A tryptophan on a helix of the target, flanked by a proline and a leucine, marks this site on the DUF1952 domain-containing protein from Anaerolineae. The site also takes in an exposed strand edge and the target's C-terminal tail.

Target sequence: MMSKTHREILLTGLPRWLVEDYLASLGATLQHGEWVHPKGWRAQVEPAPDYQIGSLRVGQVRLRLHGSPQAVQAAWKALEPKLLRAGG

Starting 71-residue minibinder: DFARLFRRMRLFLSEEERRRNRHLIDELRRRYREAARERGGDVQINDFWDEHREILSEAFLQAFARALRAQ

Here is the predicted structure of the unmutated complex.
Amino acid sequence: MMSKTHREILLTGLPRWLVEDYLASLGATLQHGEWVHPKGWRAQVEPAPDYQIGSLRVGQVRLRLHGSPQAVQAAWKALEPKLLRAGG
Amino acid sequence: DFARLFRRMRLFLSEEERRRNRHLIDELRRRYREAARERGGDVQINDFWDEHREILSEAFLQAFARALRAQ
């Protein structure tokens, strides 16, 4: 029996298309609204409610990763440097 | 305040990145002021990024997001 896991992160201020560019750069392809990677992880990129800071209204993106623990960890390690440099 | 975040984001750019992005930063400031004037100040930042995607850089967007987090 193969285990599955999930990771999710809320990203503030990054546009959706940049997050999607990161997924594509890892080799994932969009299939029916879900990003699929050959190593077995999948990702969903969804809008989240806006974040208000002072007078600014900032968009948010929810990134969900799922798959085997090994696949999700590999995806996270590849994405984390770019996501942690940004508001996430 | 966009102007404050604009100043703070420069702290997260290298000297080379600041040099390369100087014209971009000036242009985005101009476009933001125009958008804010047209919309009575109600500008959703990610919509603004989408509208000006053709001139944005990854370094700029990451620096801006880091400046948000530092607030």
């Amino acid at each position: 029996m193969m285990s599955k896991t999930h990771r999710e992160i809320l990203l503030t201020g990054l546009p959706r298309w940049l997050v999607e560019d990161y997924l594509a750069s890892l080799g994932a392809t969009l299939q029916h609204g879900e990003w699929v990677h050959p190593k077995g992880w999948r990702a969903q990129v969804e809008p989240a409610p806006d974040y208000q800071i002072g007078s600014l209204r900032v968009g948010q993106v929810r990134l969900r990763l799922h798959g085997s623990p090994q696949a999700v960890q590999a995806a996270w390690k590849a994405l984390e440097p770019k996501l942690l440099r940004a508001g996430g | 305040d966009f102007a404050r975040l604009f100043r703070r984001m420069r702290l997260f750019l290298s000297e080379e990145e600041r040099r390369r992005n100087r014209h971009l930063i000036d242009e985005l400031r101009r476009r933001y002021r125009e958008a804010a004037r047209e919309r009575g100040g109600d500008v959703q930042i990610n919509d603004f990024w989408d509208e000006h995607r053709e001139i944005l850089s990854e370094a700029f967007l990451q620096a801006f997001a880091r400046a948000l987090r530092a607030q």

All structures and outcomes here come from computation, and none has been measured at the bench.

At the start, binder Leu61 on helix 4 rests against target Pro15, Trp17 and Leu18, while binder Glu58 and Gln62 hydrogen-bond to target Tyr22. Binder Ile45, on helix 3, pairs its backbone with that of target Arg57 at the strand edge. Each trial changes the best binder so far, called the working design.

What does D42T/W49F do to this interface?

Result: Computed binding goes down, so the starting design stays. Binder Thr42 touches target Arg57 without the aspartate's salt bridge. Binder Phe49, lacking an indole NH, loses the hydrogen bond to the backbone of target Gly13, as well as the packing against Pro15. Either change could be responsible.

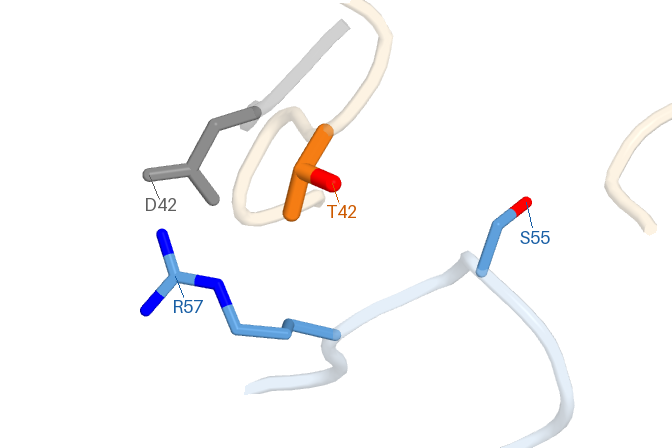
D42T beside target Ser55 and Arg57, with the old side chain gray, the new one orange and target residues blue. Each close-up shows one of several predicted models, with close polar atoms joined by dashes; the text counts only contacts that most of the models share.

How does W49H/R69Q compare?

Result: The prediction is about level, and the changes are not kept. Binder His49 only grazes target Gly13 and Pro15, and binder Gln69 lets go of target Gly87. New contacts elsewhere, including binder Tyr32 against target Ser55 and Leu56, may compensate.

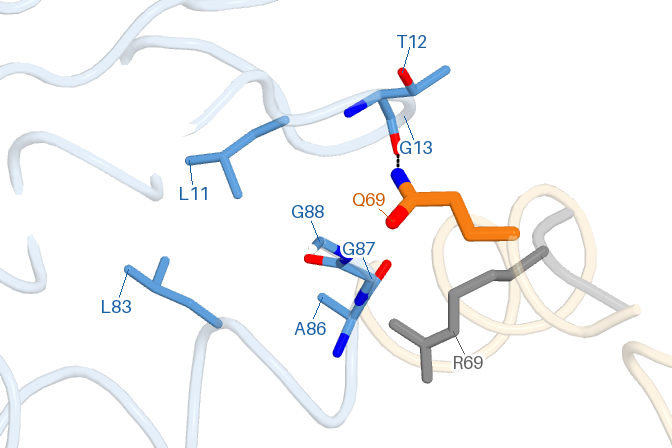
R69Q near target Thr12, Ala86 and Gly87.

What happens with I45D/W49L/R53V/R69Q?

Result: A large predicted loss, with no reliable placement of the binder. Binder Ile45 had rested on target Val58, and a charged aspartate plausibly suits that nonpolar neighbor poorly. The side chains that met target Pro15 and Trp17 from positions 49 and 53 change too, so the cause remains open.

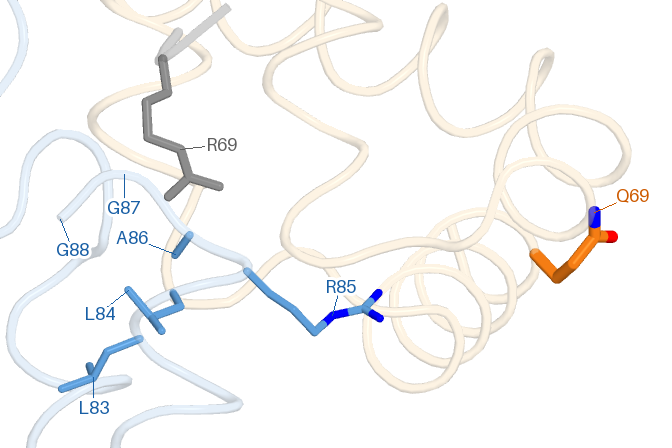
R69Q laid onto the earlier pose, near target Arg85, Ala86 and Gly87.

Where does F2V/I45E/E58L/Q62V land?

Result: It comes out far behind in the prediction, and its binding position is uncertain. Leucine and valine cannot make the hydrogen bonds that binder Glu58 and Gln62 offered target Tyr22. Binder position 45 also receives an acid again, which may add to the cost.

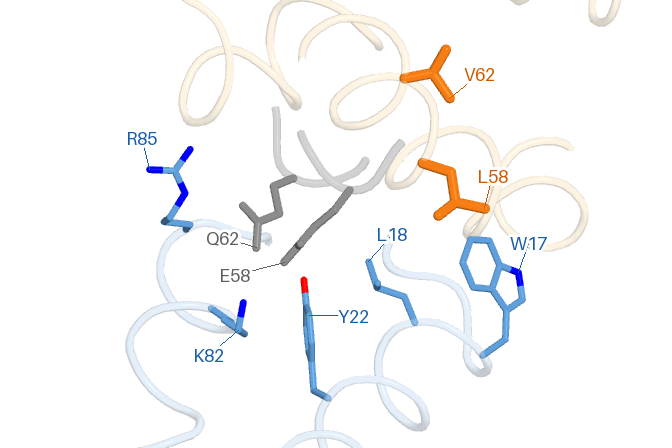
E58L and Q62V laid onto the earlier pose, near target Tyr22 and Arg85.

How does the site respond to R53F/L61W?

Result: Predicted affinity decreases sharply, and no dependable complex emerges. Binder Arg53 had leaned on target Trp17, and binder Leu61 on the patch around it. Aromatic rings may crowd that surface, although the trial cannot separate their effects.

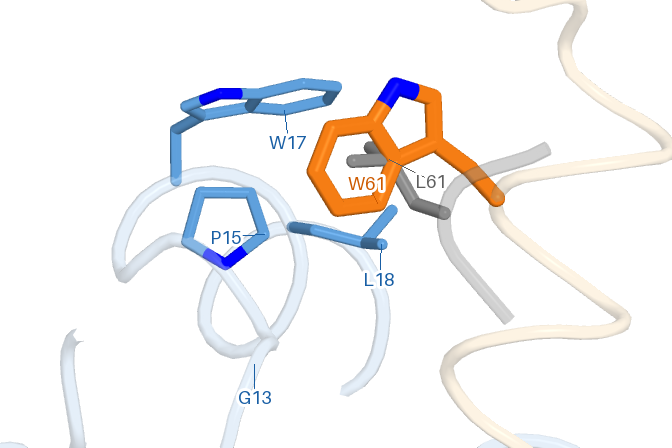
L61W with target Pro15, Trp17 and Leu18.

What about N46Q/R53W?

Result: Computed binding goes far down, leaving no trustworthy arrangement to inspect. Binder Asn46 had hydrogen-bonded to the backbone of target Leu14 and Gly59. Glutamine's extra carbon could carry the amide past those partners, and replacing binder Arg53 could disturb the fit against target Trp17.

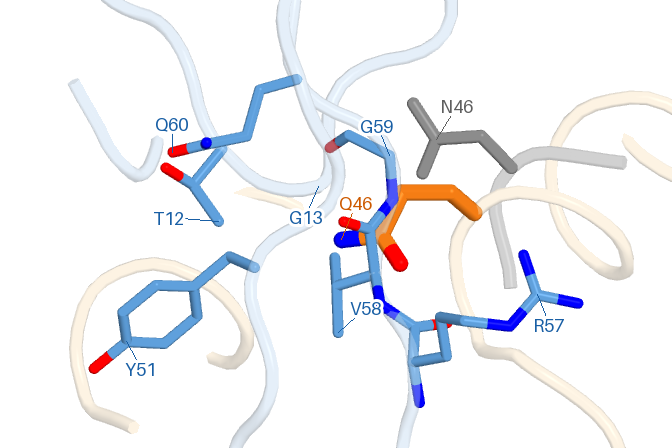
N46Q laid onto the earlier pose, near target Gly13, Val58 and Gly59.

What follows from F2E/Q44R/Q62H?

Result: A predicted gain, and this becomes the working design. In the binder's loop, Arg44 turns a hydrogen bond with target Asp50 into a salt bridge, despite the like charge of target Arg57 nearby. Binder His62 keeps the bond to target Tyr22 and trades contact with Arg85 for packing against Leu14 and Leu83 and a hydrogen bond to the Lys82 backbone. A polar ring seems suited to this mixed surface. Target Arg85 now pairs with binder Glu58, while binder Glu2 stays peripheral. No single change can claim the gain.

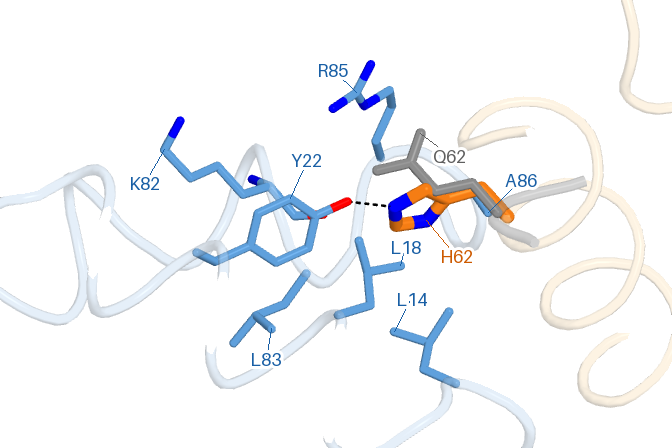
Q62H among target Leu14, Tyr22, Lys82 and Leu83.

Which way does I45L/W49A/L61F move the prediction?

Result: Predicted affinity decreases greatly. Binder Leu45 keeps the backbone pairing, and binder Phe61 meets the same residues as the leucine did. The clearest difference is that binder Ala49 cannot reach target Gly13 or Pro15, though altered shapes at the other positions may matter too.

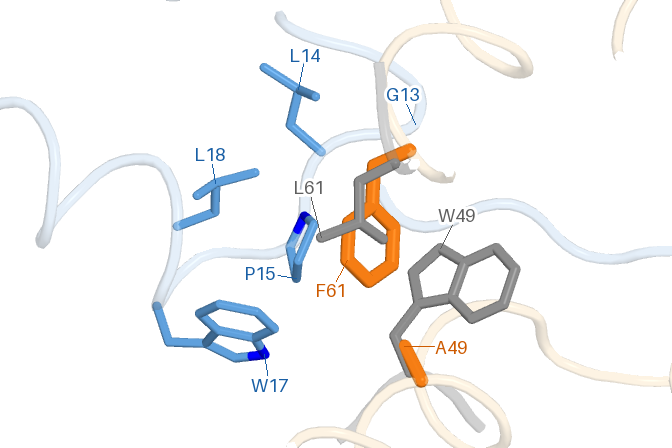
L61F and W49A with target Gly13, Pro15, Trp17 and Leu18.

How does E38R/D42T/E58D/L68I fare?

Result: It comes out ahead in the prediction, and all four changes carry forward. The shorter binder Asp58 still bonds to target Tyr22 and Arg85. Binder position 68 shifts from target Val58 to Thr12 and Tyr51, while binder Arg38 makes no lasting contact. Binder Thr42 again gives up the salt bridge, but its neighbors Gly41 and Val43 gain contacts with target Ser55 and Leu56. That bridge therefore appears dispensable in this setting.

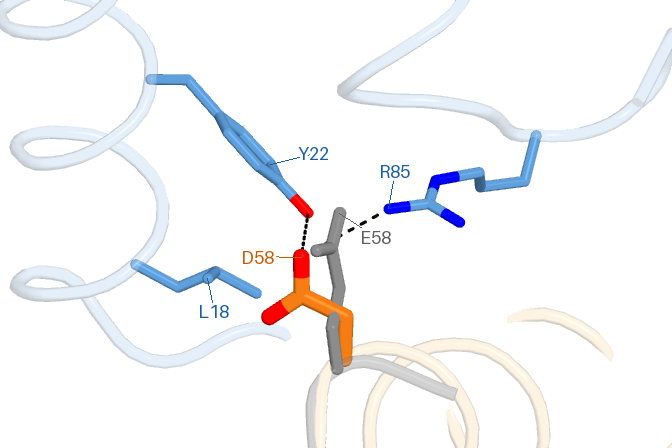
E58D with target Leu18, Tyr22 and Arg85.

What is the effect of Y32L/L61Q?

Result: A large predicted loss. Binder Leu32 preserves the contacts with target Ser55 and Leu56, but binder Gln61 loses target Leu18, and binder Asp58 loses its bond to target Tyr22. A polar amide on a hydrophobic patch is the likelier problem.

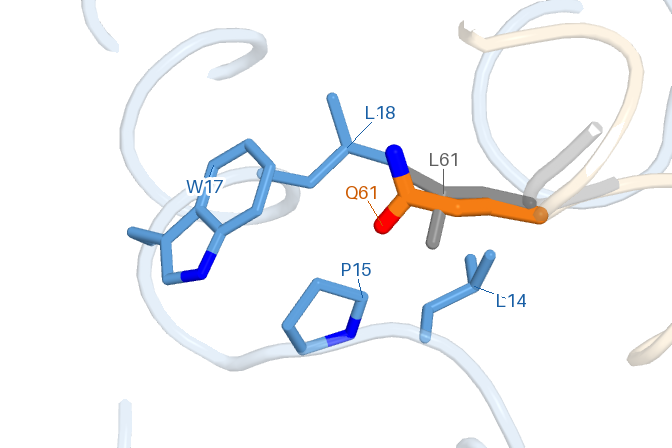
L61Q facing target Pro15, Trp17 and Leu18.

And V43F/L61R?

Result: Computed binding goes down steeply. Binder Phe43 retains the valine's backbone bonds to target Ser55 and Arg57. Binder Arg61, however, loses target Trp17, and the adjacent His62 comes away from target Leu14 and Leu83. Burying a charge here probably unsettles helix 4.

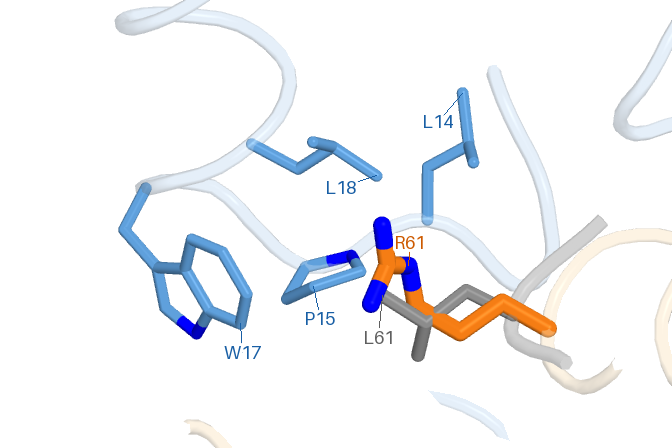
L61R beside target Leu14, Pro15, Trp17 and Leu18.

What does T42V/N46D/L61F bring?

Result: This variant comes out behind in the prediction. Binder Val42 and Phe61 keep their partners, whereas binder Asp46 loses the hydrogen bond to the backbone of target Gly59. Aspartate lacks asparagine's donor group, which could explain the decline.

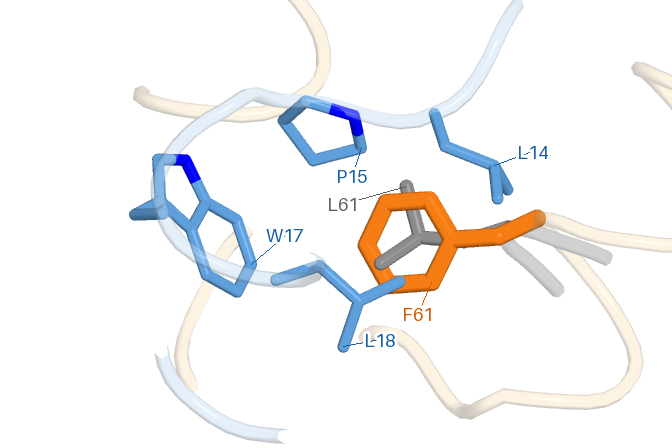
L61F against target Pro15, Trp17 and Leu18.

How does L5K/Y32Q/R53L turn out?

Result: Predicted affinity decreases markedly, and the binder finds no convincing position. Binder Tyr32 had covered target Ser55 and Leu56, and binder Arg53 had met target Trp17. Those contacts may suffer, or the charge introduced at binder position 5 may disturb the binder's own fold.

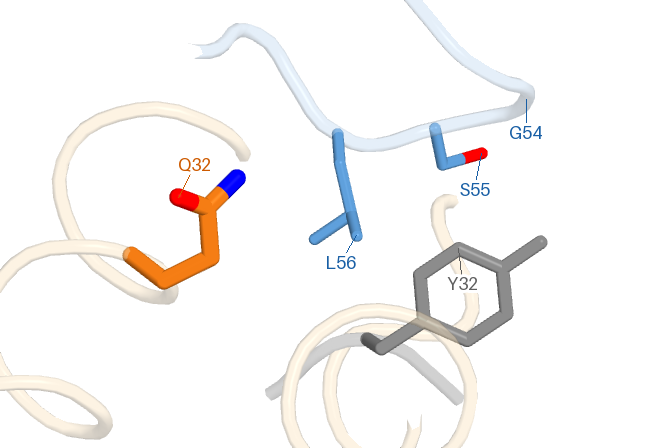
Y32Q laid onto the earlier pose, near target Gly54, Ser55 and Leu56.

What should we expect of E2F/H62Q/A65R?

Result: A large predicted loss, with the docking left unresolved. Binder Phe2 and Gln62 were both present in the starting complex, so suspicion falls on Arg65. The alanine it replaces sits against target Leu14, where a long, charged side chain may not fit.

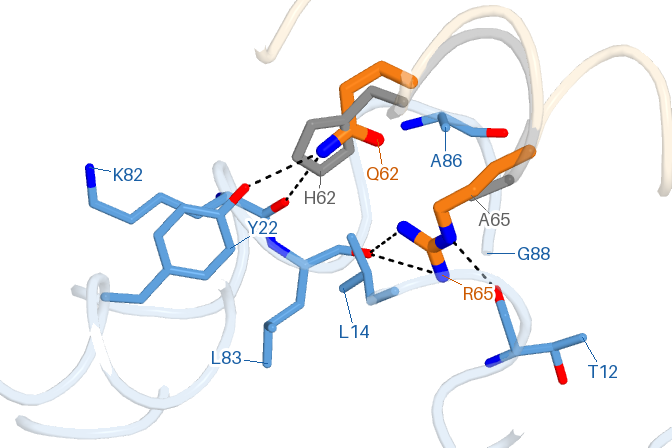
H62Q and A65R near target Leu14, Tyr22 and Leu83.

Where does D1S/M9F leave us?

Result: Computed binding goes up, and both changes join the working design. Neither binder Ser1 nor Phe9 holds a contact with the target, so direct contacts do not explain the gain. Elsewhere, binder Thr42, Arg44 and Ile68 add packing with target Ser55, Asp50 and Val58, respectively, perhaps because the helices settle differently.

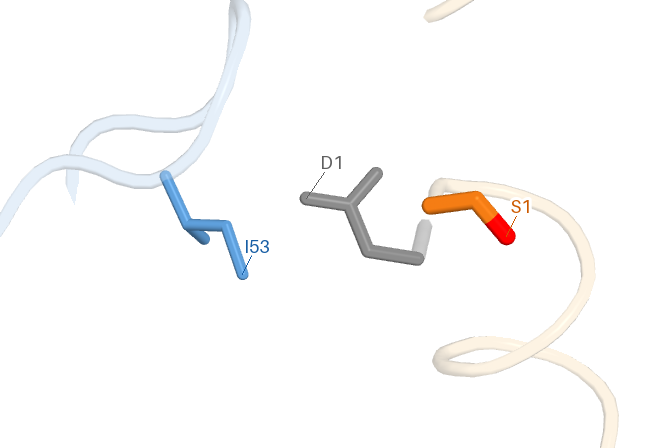
D1S near target Ile53.

What comes of L24A/I68L?

Result: Predicted affinity decreases. Binder Leu68 still meets target Thr12, Tyr51 and Val58, and binder position 24 has no stable target contact before or after. Binder Val43 slips off target Leu56, but the contacts explain little. Alanine may weaken the binder's internal packing.

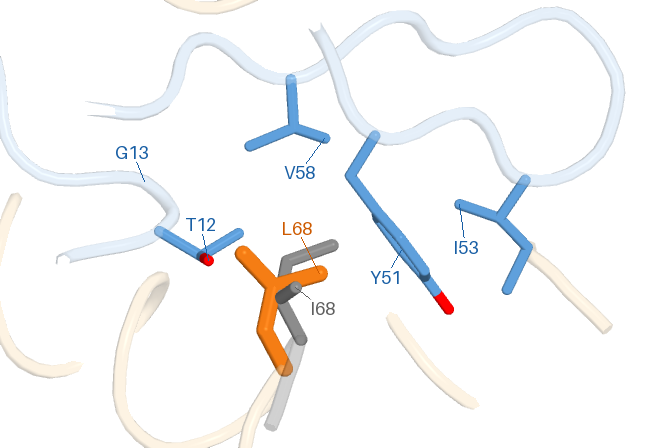
I68L among target Thr12, Tyr51 and Val58.

How does the interface take A63S/A65L/R66L?

Result: It comes out far behind in the prediction, without a credible bound arrangement. Binder Arg66 had lain along the target's tail, hydrogen-bonding to the Ala86 backbone as a leucine side chain cannot. Binder position 65 also grows again, so crowding at target Leu14 is another candidate.

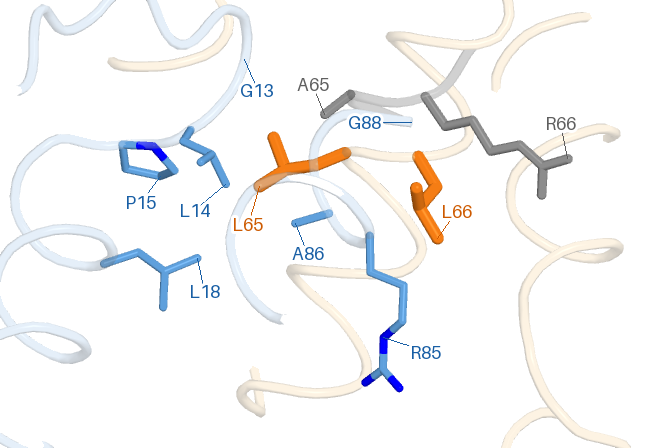
A65L and R66L with target Leu14, Ala86 and Gly88.

What does R44Y/H62N/R66S/R69N do?

Result: A predicted loss. Binder Tyr44 forfeits the salt bridge to target Asp50, and binder Asn62 keeps target Tyr22 but leaves Leu14 and Leu83. Binder Ser66 and Asn69 find hydrogen bonds to the backbone of target Arg85 and Thr12, respectively, which apparently do not repay the lost packing and charge pairing.

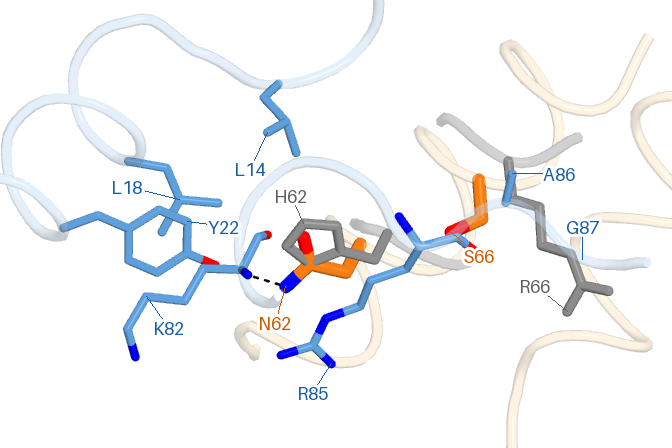
H62N and R66S near target Tyr22, Arg85 and Ala86.

How about G41T/I45L/R53K/R66N?

Result: Computed binding goes down a long way. Binder Thr41 loses glycine's backbone bond to target Ser55, perhaps because the loop needs glycine's flexibility. Binder Asn66 exchanges contacts with target Ala86 and Gly88 for a bond to the Arg85 backbone. Binder Leu45 and Lys53 keep their partners, though that does not prove them harmless.

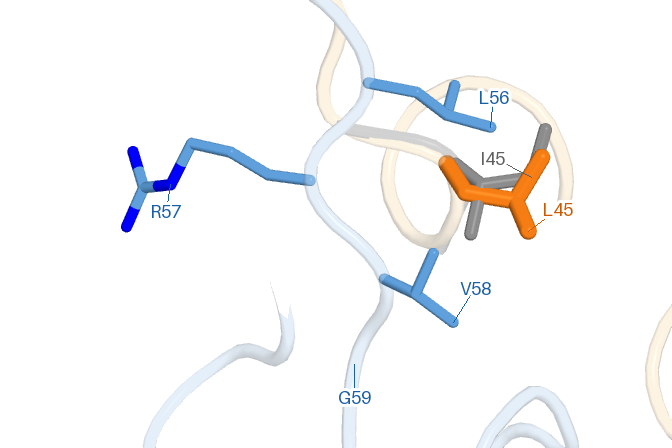
I45L beside target Leu56, Arg57 and Val58.

The best design overall is the working design produced by D1S/M9F. It carries D1S/F2E/M9F/E38R/D42T/Q44R/E58D/Q62H/L68I and comes out far ahead of the start in the prediction, with a confidently modelled interface.

Final sequence: SEARLFRRFRLFLSEEERRRNRHLIDELRRRYREAARRRGGTVRINDFWDEHREILSDAFLHAFARAIRAQ

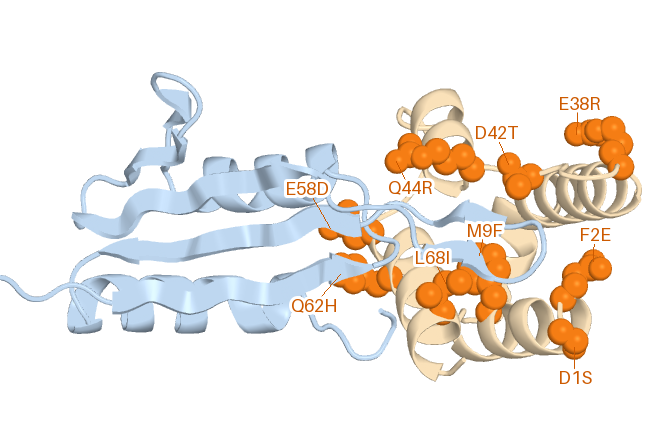
The final complex, with the target pale blue, the binder pale orange and side chains that differ from the start as orange spheres.

What, then, does this target want? Because the changes came in groups, the lessons for single positions are inferences. Around target Pro15, Trp17 and Leu18, the predictions favor leucine at binder position 61: every variant with a polar, charged or aromatic residue there falls behind. Binder Trp49 and Arg53 border this patch, although histidine at 49 is tolerated in one combination.

Along the target strand from Ser55 to Val58, the predictions favor backbone hydrogen bonds from binder Gly41, Val43 and Ile45, with binder Tyr32 covering target Leu56. They also favor a short amide, binder Asn46, at target Gly59, and a positive charge, binder Arg44, facing target Asp50.

On binder helix 4, the favored pattern is an acid at 58 for target Tyr22 and Arg85, histidine at 62 to both pack and hydrogen-bond, a small alanine at 65, arginine at 66 along the target's tail, and isoleucine at 68. The predictions argue against acids at binder positions 45 and 46, bulk at 65, and replacing binder Gly41, Arg53 or Leu61.